# Mutating a nanobody against a DNA polymerase III delta subunit protein

Target, the DNA polymerase III delta subunit C-terminal domain-containing protein from Anaeroglobus geminatus (possibly one domain of it): MRTALNFLQDGNSVALDRAFFFFKTVTESEAPYAEWIAYSADFKDDESVDIMKWIAMILRDLLILRTHASRERLRLKQYTSRLRTFAPQWSEDAIMKGLQAIEEGMEGTARHVNIHLIWDYLCISFLQGRGDY

Starting nanobody: EVQLVESGGGLVQAGGSLRLSCAASGFTVSTSSMYWYRQAPGKEREWVAAIFFFGETEYADSVKGRFTISRDNSKNTVYLQMNSLKPEDTAVYYCNVIRYPRGSSYQKYWGQGTQVTVSS

A model of the two together, with the target as the first chain:
């Protein structure tokens, strides 16, 4: 049941870098939907699932940073500085909406929904959850 | 339709224990992130605990080590085991889920709450 611990053993994962780029894009880009959809156009199903898992882990750590500043409870301790650049821009409510969106995206992959439709959904859901869309 | 029903609150002496239940319907708790919040009189509602859809749990610093969130998928129920209770834990406790069924809309769902009163 505790599959999230396996994320910590992947270190320097391409999927983790892409997950951070997702956050950079939805937080900072002038055209976040168009930019992300172009960037993710070549992603395969397995790669996308890995990226979604890392997005969920980032959201979990942002919640920790937003509500209690205990660094020892972060899963992504080596990325604390990067997480702190996002934390003030992500409300508790936006984080929880993001977690729900990821859960639904992963359900979609289990039901064999087209991965590009899932990424469309996720990108729009994250933008709206932050109040940007 | 999503519903959340909390139960298990009551009056307990400091140092005691209670287990709260949140019975859910209209969605599956086993693959949902779910949260406990509490609200003391005159204060804002504050986050207490989370169980994430990927199975990990986290807690507010004020309750870590004393409270445990868990779920029973066969009963579609989330629990909050509260040990070593203190008077400052006195509050109405709420469970919460966000459902995001489509596109641009989300729905936040709260139970009715269950009162926990810890006497010294």
């Amino acid at each position: 049941m505790r599959t999230a611990l396996n994320f910590l053993q992947d270190g320097n994962s391409v999927a983790l870098d892409r997950a951070f780029f997702f956050f950079k894009t939805v937080t900072e880009s002038e055209a976040p939907y168009a930019e992300w959809i172009a960037y993710s156009a070549d992603f395969k199903d397995d790669e996308s699932v890995d990226i979604m898992k890392w997005i969920a882990m980032i959201l979990r750590d942002l919640l920790i940073l937003r509500t209690h500043a205990s660094r020892e409870r972060l899963r992504l301790k080596q990325y604390t500085s990067r997480l702190r650049t996002f934390a003030p821009q992500w409300s508790e409510d936006a984080i929880m909406k993001g977690l729900q969106a990821i859960e639904e995206g992963m359900e979609g992959t289990a039901r064999h929904v087209n991965i590009h439709l899932i990424w469309d959904y996720l990108c729009i859901s994250f933008l709206q959850g932050r109040g940007d869309y | 339709e999503v519903q959340l029903v909390e139960s298990g609150g009551g009056l307990v002496q400091a140092g005691g224990s209670l287990r709260l239940s949140c019975a859910a319907s209209g969605f599956t708790v086993s693959t949902s992130s779910m949260y406990w919040y509490r609200q003391a009189p005159g204060k804002e509602r504050e986050w207490v605990a989370a169980i994430f859809f990927f199975g990990e749990t986290e807690y507010a610093d004020s309750v870590k080590g004393r409270f445990t969130i868990s779920r029973d998928n066969s009963k579609n129920t989330v629990y909050l085991q509260m040990n070593s209770l203190k008077p400052e834990d006195t509050a109405v406790y709420y469970c919460n889920v966000i459902r995001y069924p489509r596109g641009s809309s989300y729905q936040k769902y709260w139970g009715q709450g269950t009162q926990v009163t810890v006497s010294s």

The site is mostly helical. It includes the target's hydrophobic L63, I64, M96 and L99, its basic R60, R73 and R75, and its acidic E92, D93 and E103. Numbering runs sequentially along each chain, with no antibody scheme.

Every structure and binding effect here is computed, not measured. Mutations are always in the nanobody, and each mutant is built on, and compared with, the best design so far.

## E58D

E58 in CDR2 rests against target R60 and I64 and forms salt bridges with R60 and R73. Can a shorter acid do the same job?

Prediction: A large loss, with no reliable binding pose. Aspartate keeps the charge, so glutamate's reach probably matters too.

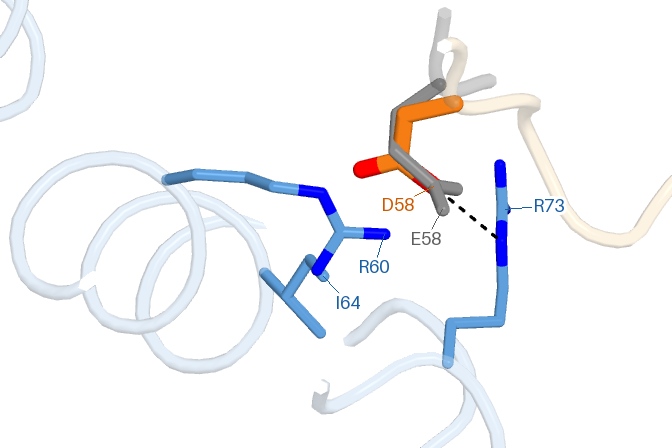
E58D beside target R60, I64 and R73, with the old side chain gray, the new one orange and target residues blue. These views use one predicted model apiece and draw its polar contacts as dashes; the text counts only contacts that most of the models share.

## G55Y

G55 in CDR2 only grazes target R2. What does a large ring do here?

Prediction: The mutant ranks far worse and cannot be placed with confidence. Tyrosine may be too bulky, or the loop may need a backbone shape that favors glycine.

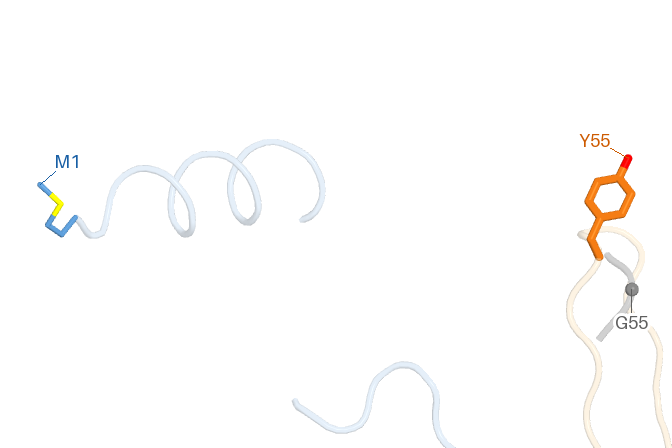
G55Y near target M1.

## F52D

F52 in CDR2 lies against target R60, L63 and L99. Can an acid beside the arginine replace the ring?

Prediction: It ranks much worse, and the pose becomes uncertain. A possible salt bridge apparently cannot make up for losing a broad surface against the two leucines.

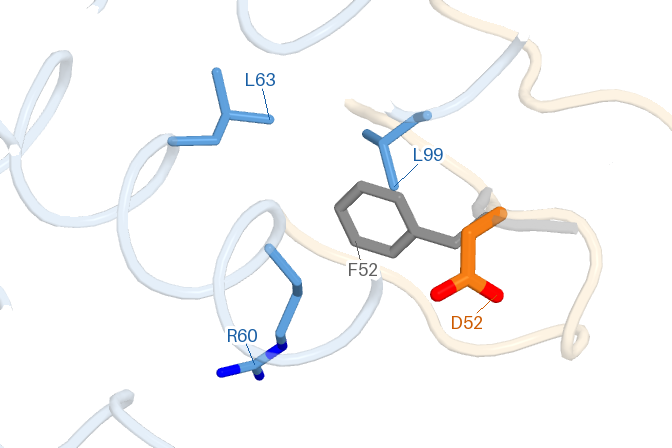
F52D overlaid on the earlier pose, with target R60, L63 and L99.

## F53E

F53 in CDR2 nestles among target A56, L99, I102, E103 and M106. How does glutamate fare there?

Prediction: Predicted binding falls sharply, leaving no dependable pose. The charge would face mostly hydrophobic neighbors and another acid, probably a poor substitute for the ring's fit.

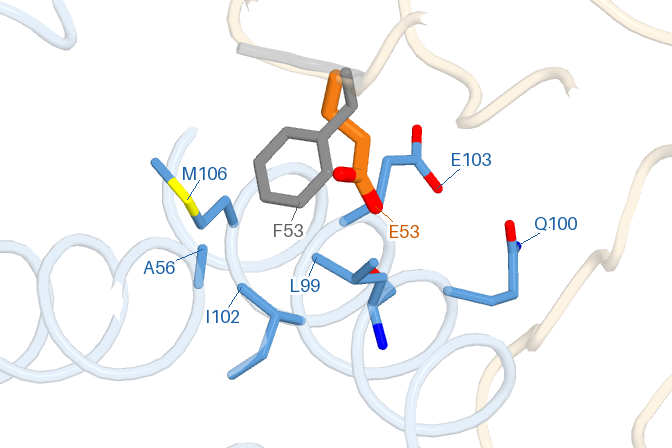
F53E overlaid on the earlier pose, among target A56, L99, I102, E103 and M106.

## P101L

P101 in CDR3 makes no lasting contact with the target. Does changing it to leucine matter?

Prediction: A gain, and P101L is carried forward. Leucine makes no steady contact either, but the nanobody's Y106 now meets target S125. Removing proline's backbone constraint may let the loop settle differently.

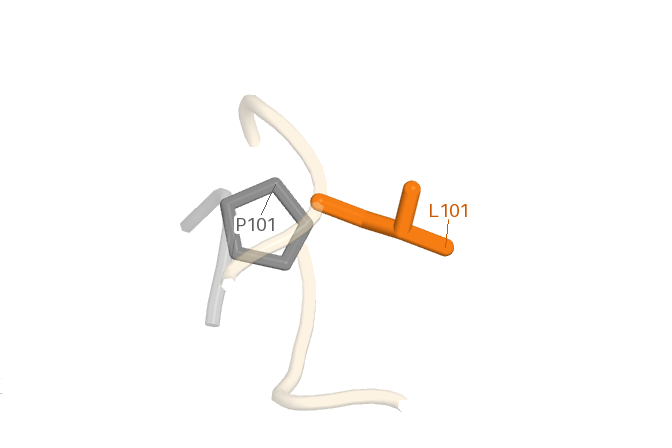
P101L with the old nanobody overlaid on the new pose, and no target residue near enough to draw.

## F54L

F54 in CDR2 touches target L5, A56 and R60. Is another hydrophobic side chain enough?

Prediction: The mutant falls far behind, without a trustworthy pose. A flat ring can lie along an arginine, which branched leucine probably does less well.

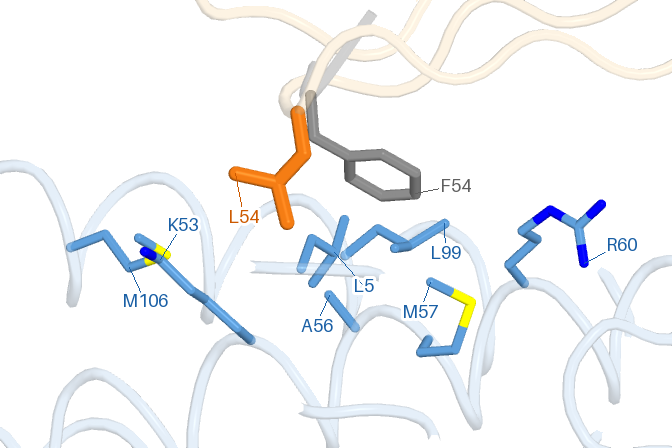
F54L with target L5, A56, M57 and R60.

## Y35M + F53V

Y35 in CDR1 leans on target M96, while F53 fills the patch around target L99, I102 and M106. What happens when both rings become nonaromatic hydrophobes?

Prediction: A steep loss, and no convincing pose emerges. Less surface for packing is a plausible cause, though the two mutations' effects cannot be separated.

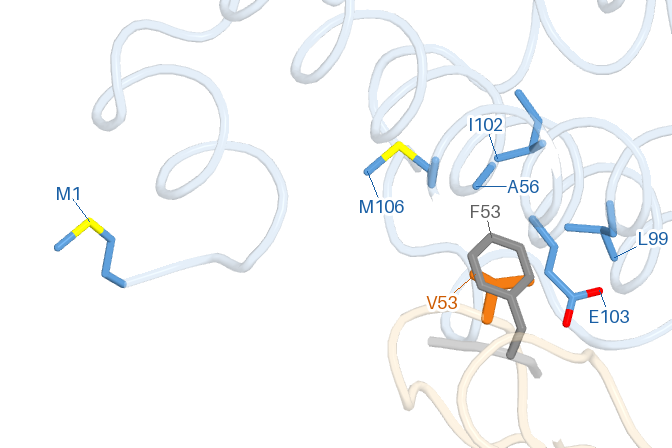
F53V with target A56, L99, I102, E103 and M106.

## S33T + F53Y

S33 in CDR1 brushes target L99, which F53 also contacts. Is there room for an added methyl on the first and a hydroxyl on the second?

Prediction: This pair ranks far worse, with its placement unresolved. Either addition could crowd the area, and burying the hydroxyl could be costly.

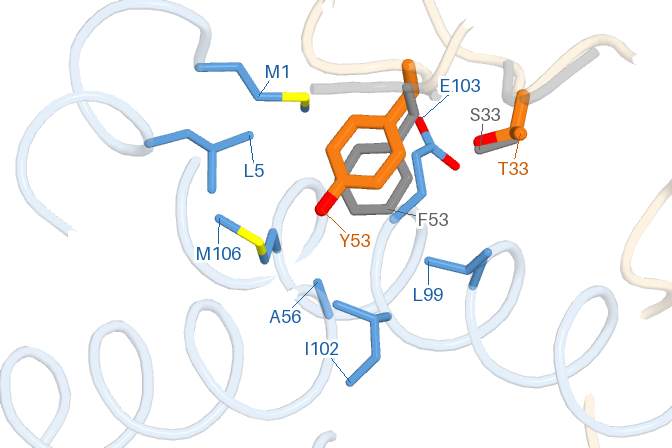
S33T + F53Y overlaid on the earlier pose, near target A56, L99, I102 and M106.

## I98V

I98 in CDR3 sits against target M96 and K97. What does removing one carbon do?

Prediction: The mutant ranks better, so I98V joins P101L. Valine touches the same two residues. It may fit more comfortably, but the contacts do not explain the gain.

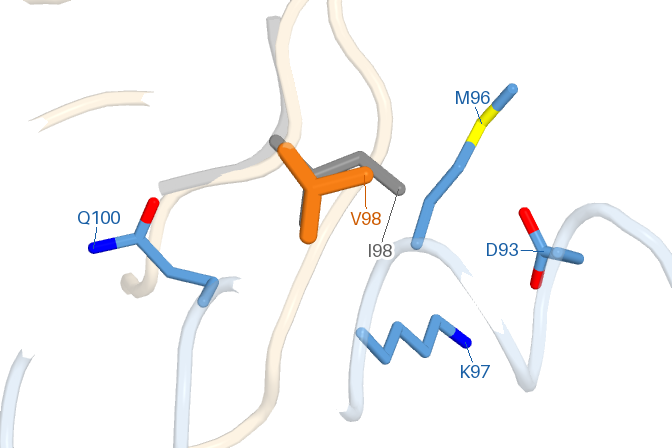
I98V beside target D93, M96, K97 and Q100.

## Y35P + Y100W

Y35 contacts target M96, and Y100 in CDR3 now rests on target E104 and Y121. How do proline and a larger ring work together?

Prediction: A large loss. P35 still meets target M96, but W100 only skims target E104, S125 and Q128. The nanobody also loses V98's contact with target M96 and two hydrogen bonds, from Y37 to target E92 and from D61 to the target's S70 backbone. Proline may distort its strand, though either mutation could be responsible.

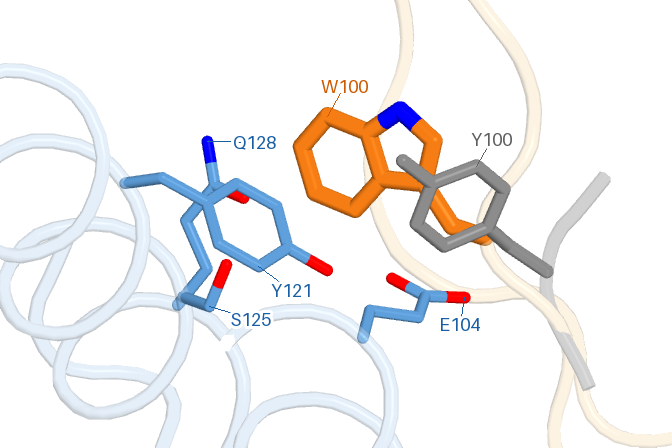
Y100W near target E104, Y121, S125 and Q128.

## T31V

T31 in CDR1 starts out hydrogen bonded to target E103, but barely reaches it in the best design so far. Can a methyl replace its hydroxyl?

Prediction: The ranking drops a long way. Valine has the same faint contact, and the nanobody's R99 gains a salt bridge to target E103. However, its Y100 leaves target E104 and Y121, and its D61 loses the bond to the target's S70 backbone. A polar group may suit this acidic neighborhood better, though the local contacts hardly explain so large a loss.

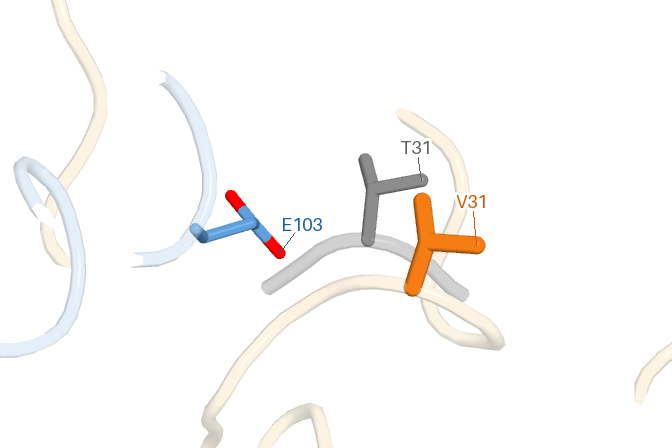
T31V beside target E103.

## E58Y

E58 pairs with target R60 and R73 and touches I64. Could an aromatic ring serve these arginines instead?

Prediction: Far worse, with no credible pose. Tyrosine adds bulk and cannot form salt bridges. Together with E58D, this suggests a need for both charge and the right length.

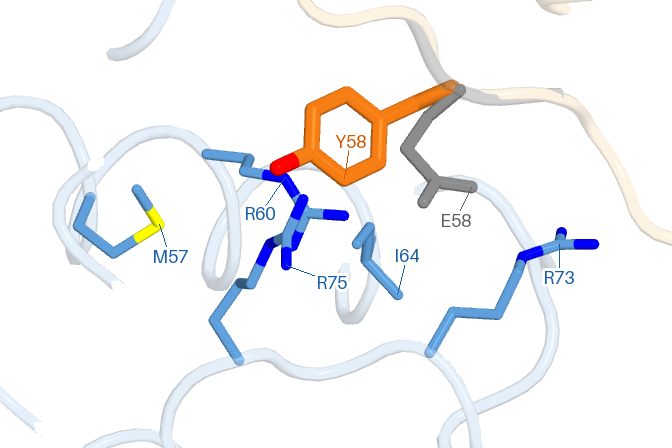
E58Y overlaid on the earlier pose, with target R60, I64, R73 and R75.

## Y100F

Y100 lies against target E104 and Y121. Does its hydroxyl count?

Prediction: The mutant ranks worse. F100 loses target Y121 and only grazes E104, so the hydroxyl may help position the ring.

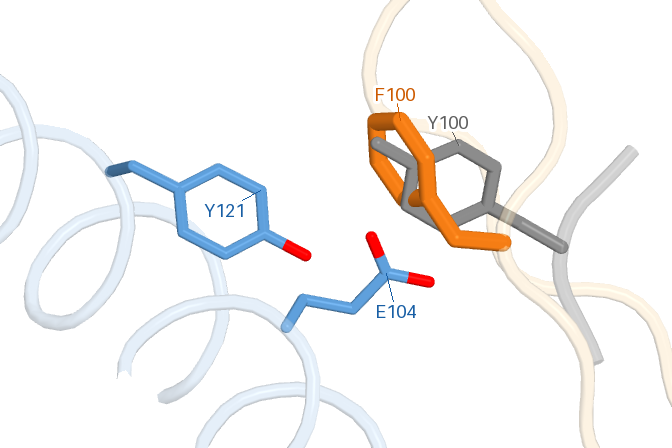
Y100F with target E104 and Y121.

## F53L

F53 contacts target A56, L99, I102, E103 and M106. Can leucine, as the only change, fill that space?

Prediction: A heavy loss, and the pose is in doubt. Considering E, V, Y and L together, the patch seems to favor a plain aromatic ring, although V and Y come only with second mutations.

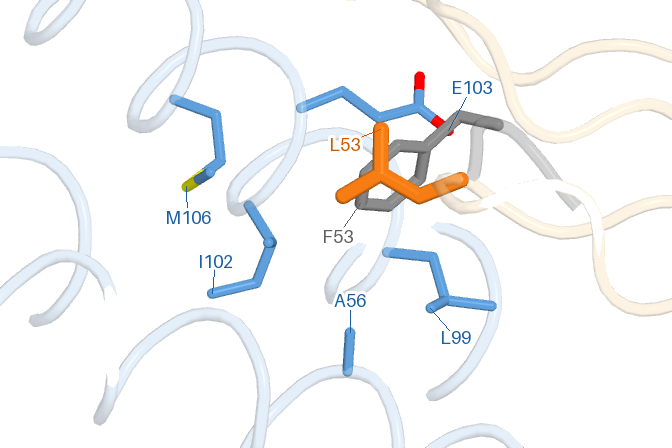
F53L among target A56, L99, I102, E103 and M106.

## E56T + E58Q

E56 in CDR2 forms salt bridges with target R60 and R75, and E58 with target R60 and R73. Will neutral polar side chains suffice?

Prediction: The pair ranks much worse and finds no reliable pose. Leaving the arginine cluster without these two counter-charges is the likely reason, but each mutation's share is unknown.

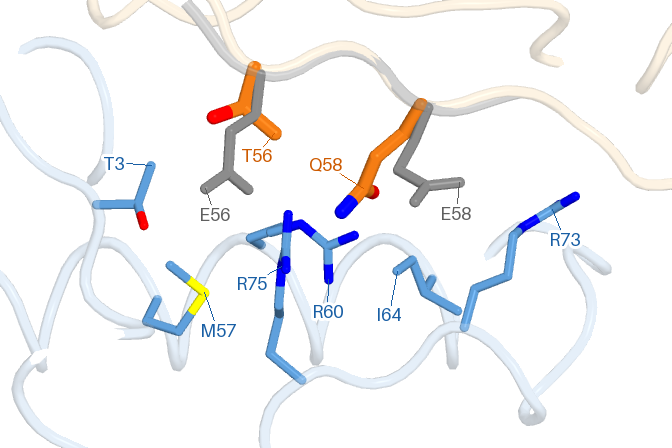
E56T + E58Q overlaid on the earlier pose, facing target R60, R73 and R75.

## S32Y

S32 in CDR1 lightly touches target Q100. What follows from a much larger side chain?

Prediction: A large loss, with no clear placement on the target. The ring may crowd the target helix or reshape CDR1.

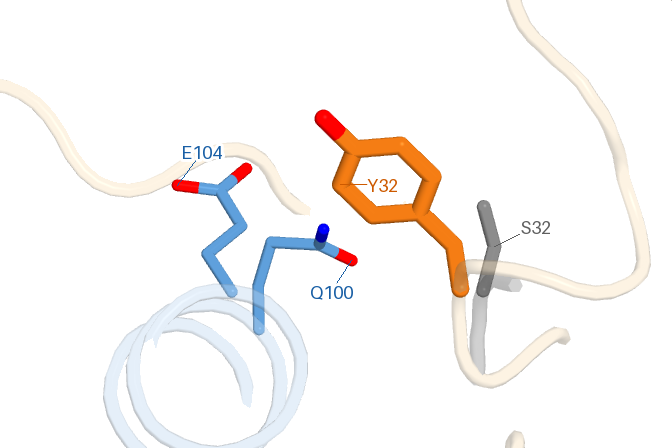
S32Y overlaid on the earlier pose, near target Q100 and E104.

## E56D + R99T

E56 pairs with target R60 and R75, while R99 in CDR3 rests on target Q100. What comes of shortening both and removing the positive charge?

Prediction: A gain, and both mutations are kept. D56 retains both salt bridges and also packs against target R60, while T99 has no steady contact. The nanobody's T31 gains a backbone hydrogen bond to target Q100 and contact with E103, and its Y35 reaches target L63. In exchange, its Y59 loses a backbone bond to target R73, and its Y100 leaves target E104 and Y121. The nanobody may be seated more snugly, but neither mutation can be credited alone.

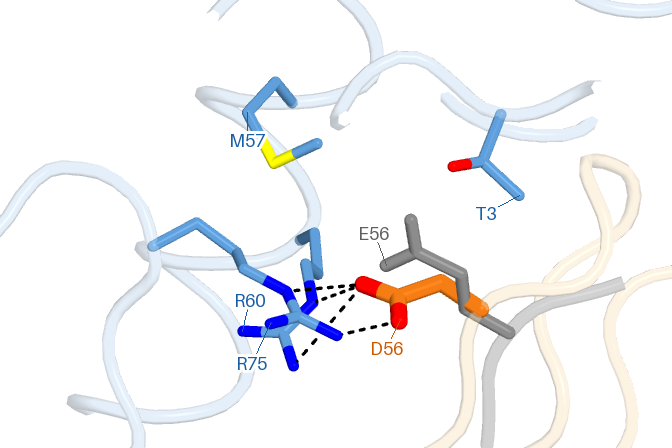
E56D with target T3, M57, R60 and R75.

## F52L

F52 still lies against target R60, L63 and L99. Does leucine preserve that fit?

Prediction: It ranks far worse, with no dependable pose. Since aspartate also gives a large loss, the ring's size and flatness probably matter beyond hydrophobicity alone.

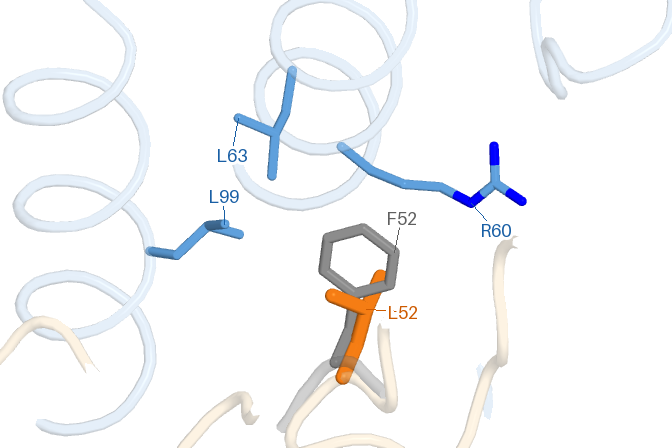
F52L overlaid on the earlier pose, with target R60, L63 and L99.

## The best design

The overall best carries E56D + I98V + R99T + P101L. It ranks far better than the start, and its interface is predicted with confidence.

Final nanobody: EVQLVESGGGLVQAGGSLRLSCAASGFTVSTSSMYWYRQAPGKEREWVAAIFFFGDTEYADSVKGRFTISRDNSKNTVYLQMNSLKPEDTAVYYCNVVTYLRGSSYQKYWGQGTQVTVSS

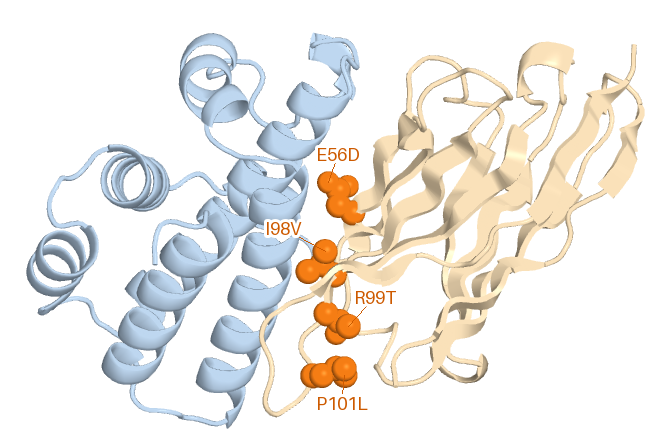
The final complex, with the target pale blue, the nanobody pale orange and the mutated side chains as orange spheres.

## What this target wants

The predictions favor phenylalanine at nanobody positions 52, 53 and 54, covering target A56, R60, L63, L99, I102 and M106. Even leucine is a poor replacement at all three.

They also favor two acids facing the target's arginines: glutamate at 58, and an acid at 56, where aspartate works alongside R99T.

Around this core, the modelled interface uses the nanobody's Y35, Y37 and V98 against target M96, and its W47 against target I64 and T67. Its D61 and K108 form salt bridges with target R73 and D93, respectively.

In CDR3, the predictions favor valine over isoleucine at 98 and leucine over proline at 101. Tyrosine outranks phenylalanine at 100, although the final design no longer shows its earlier contacts.

The changes to avoid, by these predictions, are replacing the CDR2 rings, shortening E58, neutralizing the acid pair, putting tyrosine at the small positions 32 or 55, and swapping T31 for valine.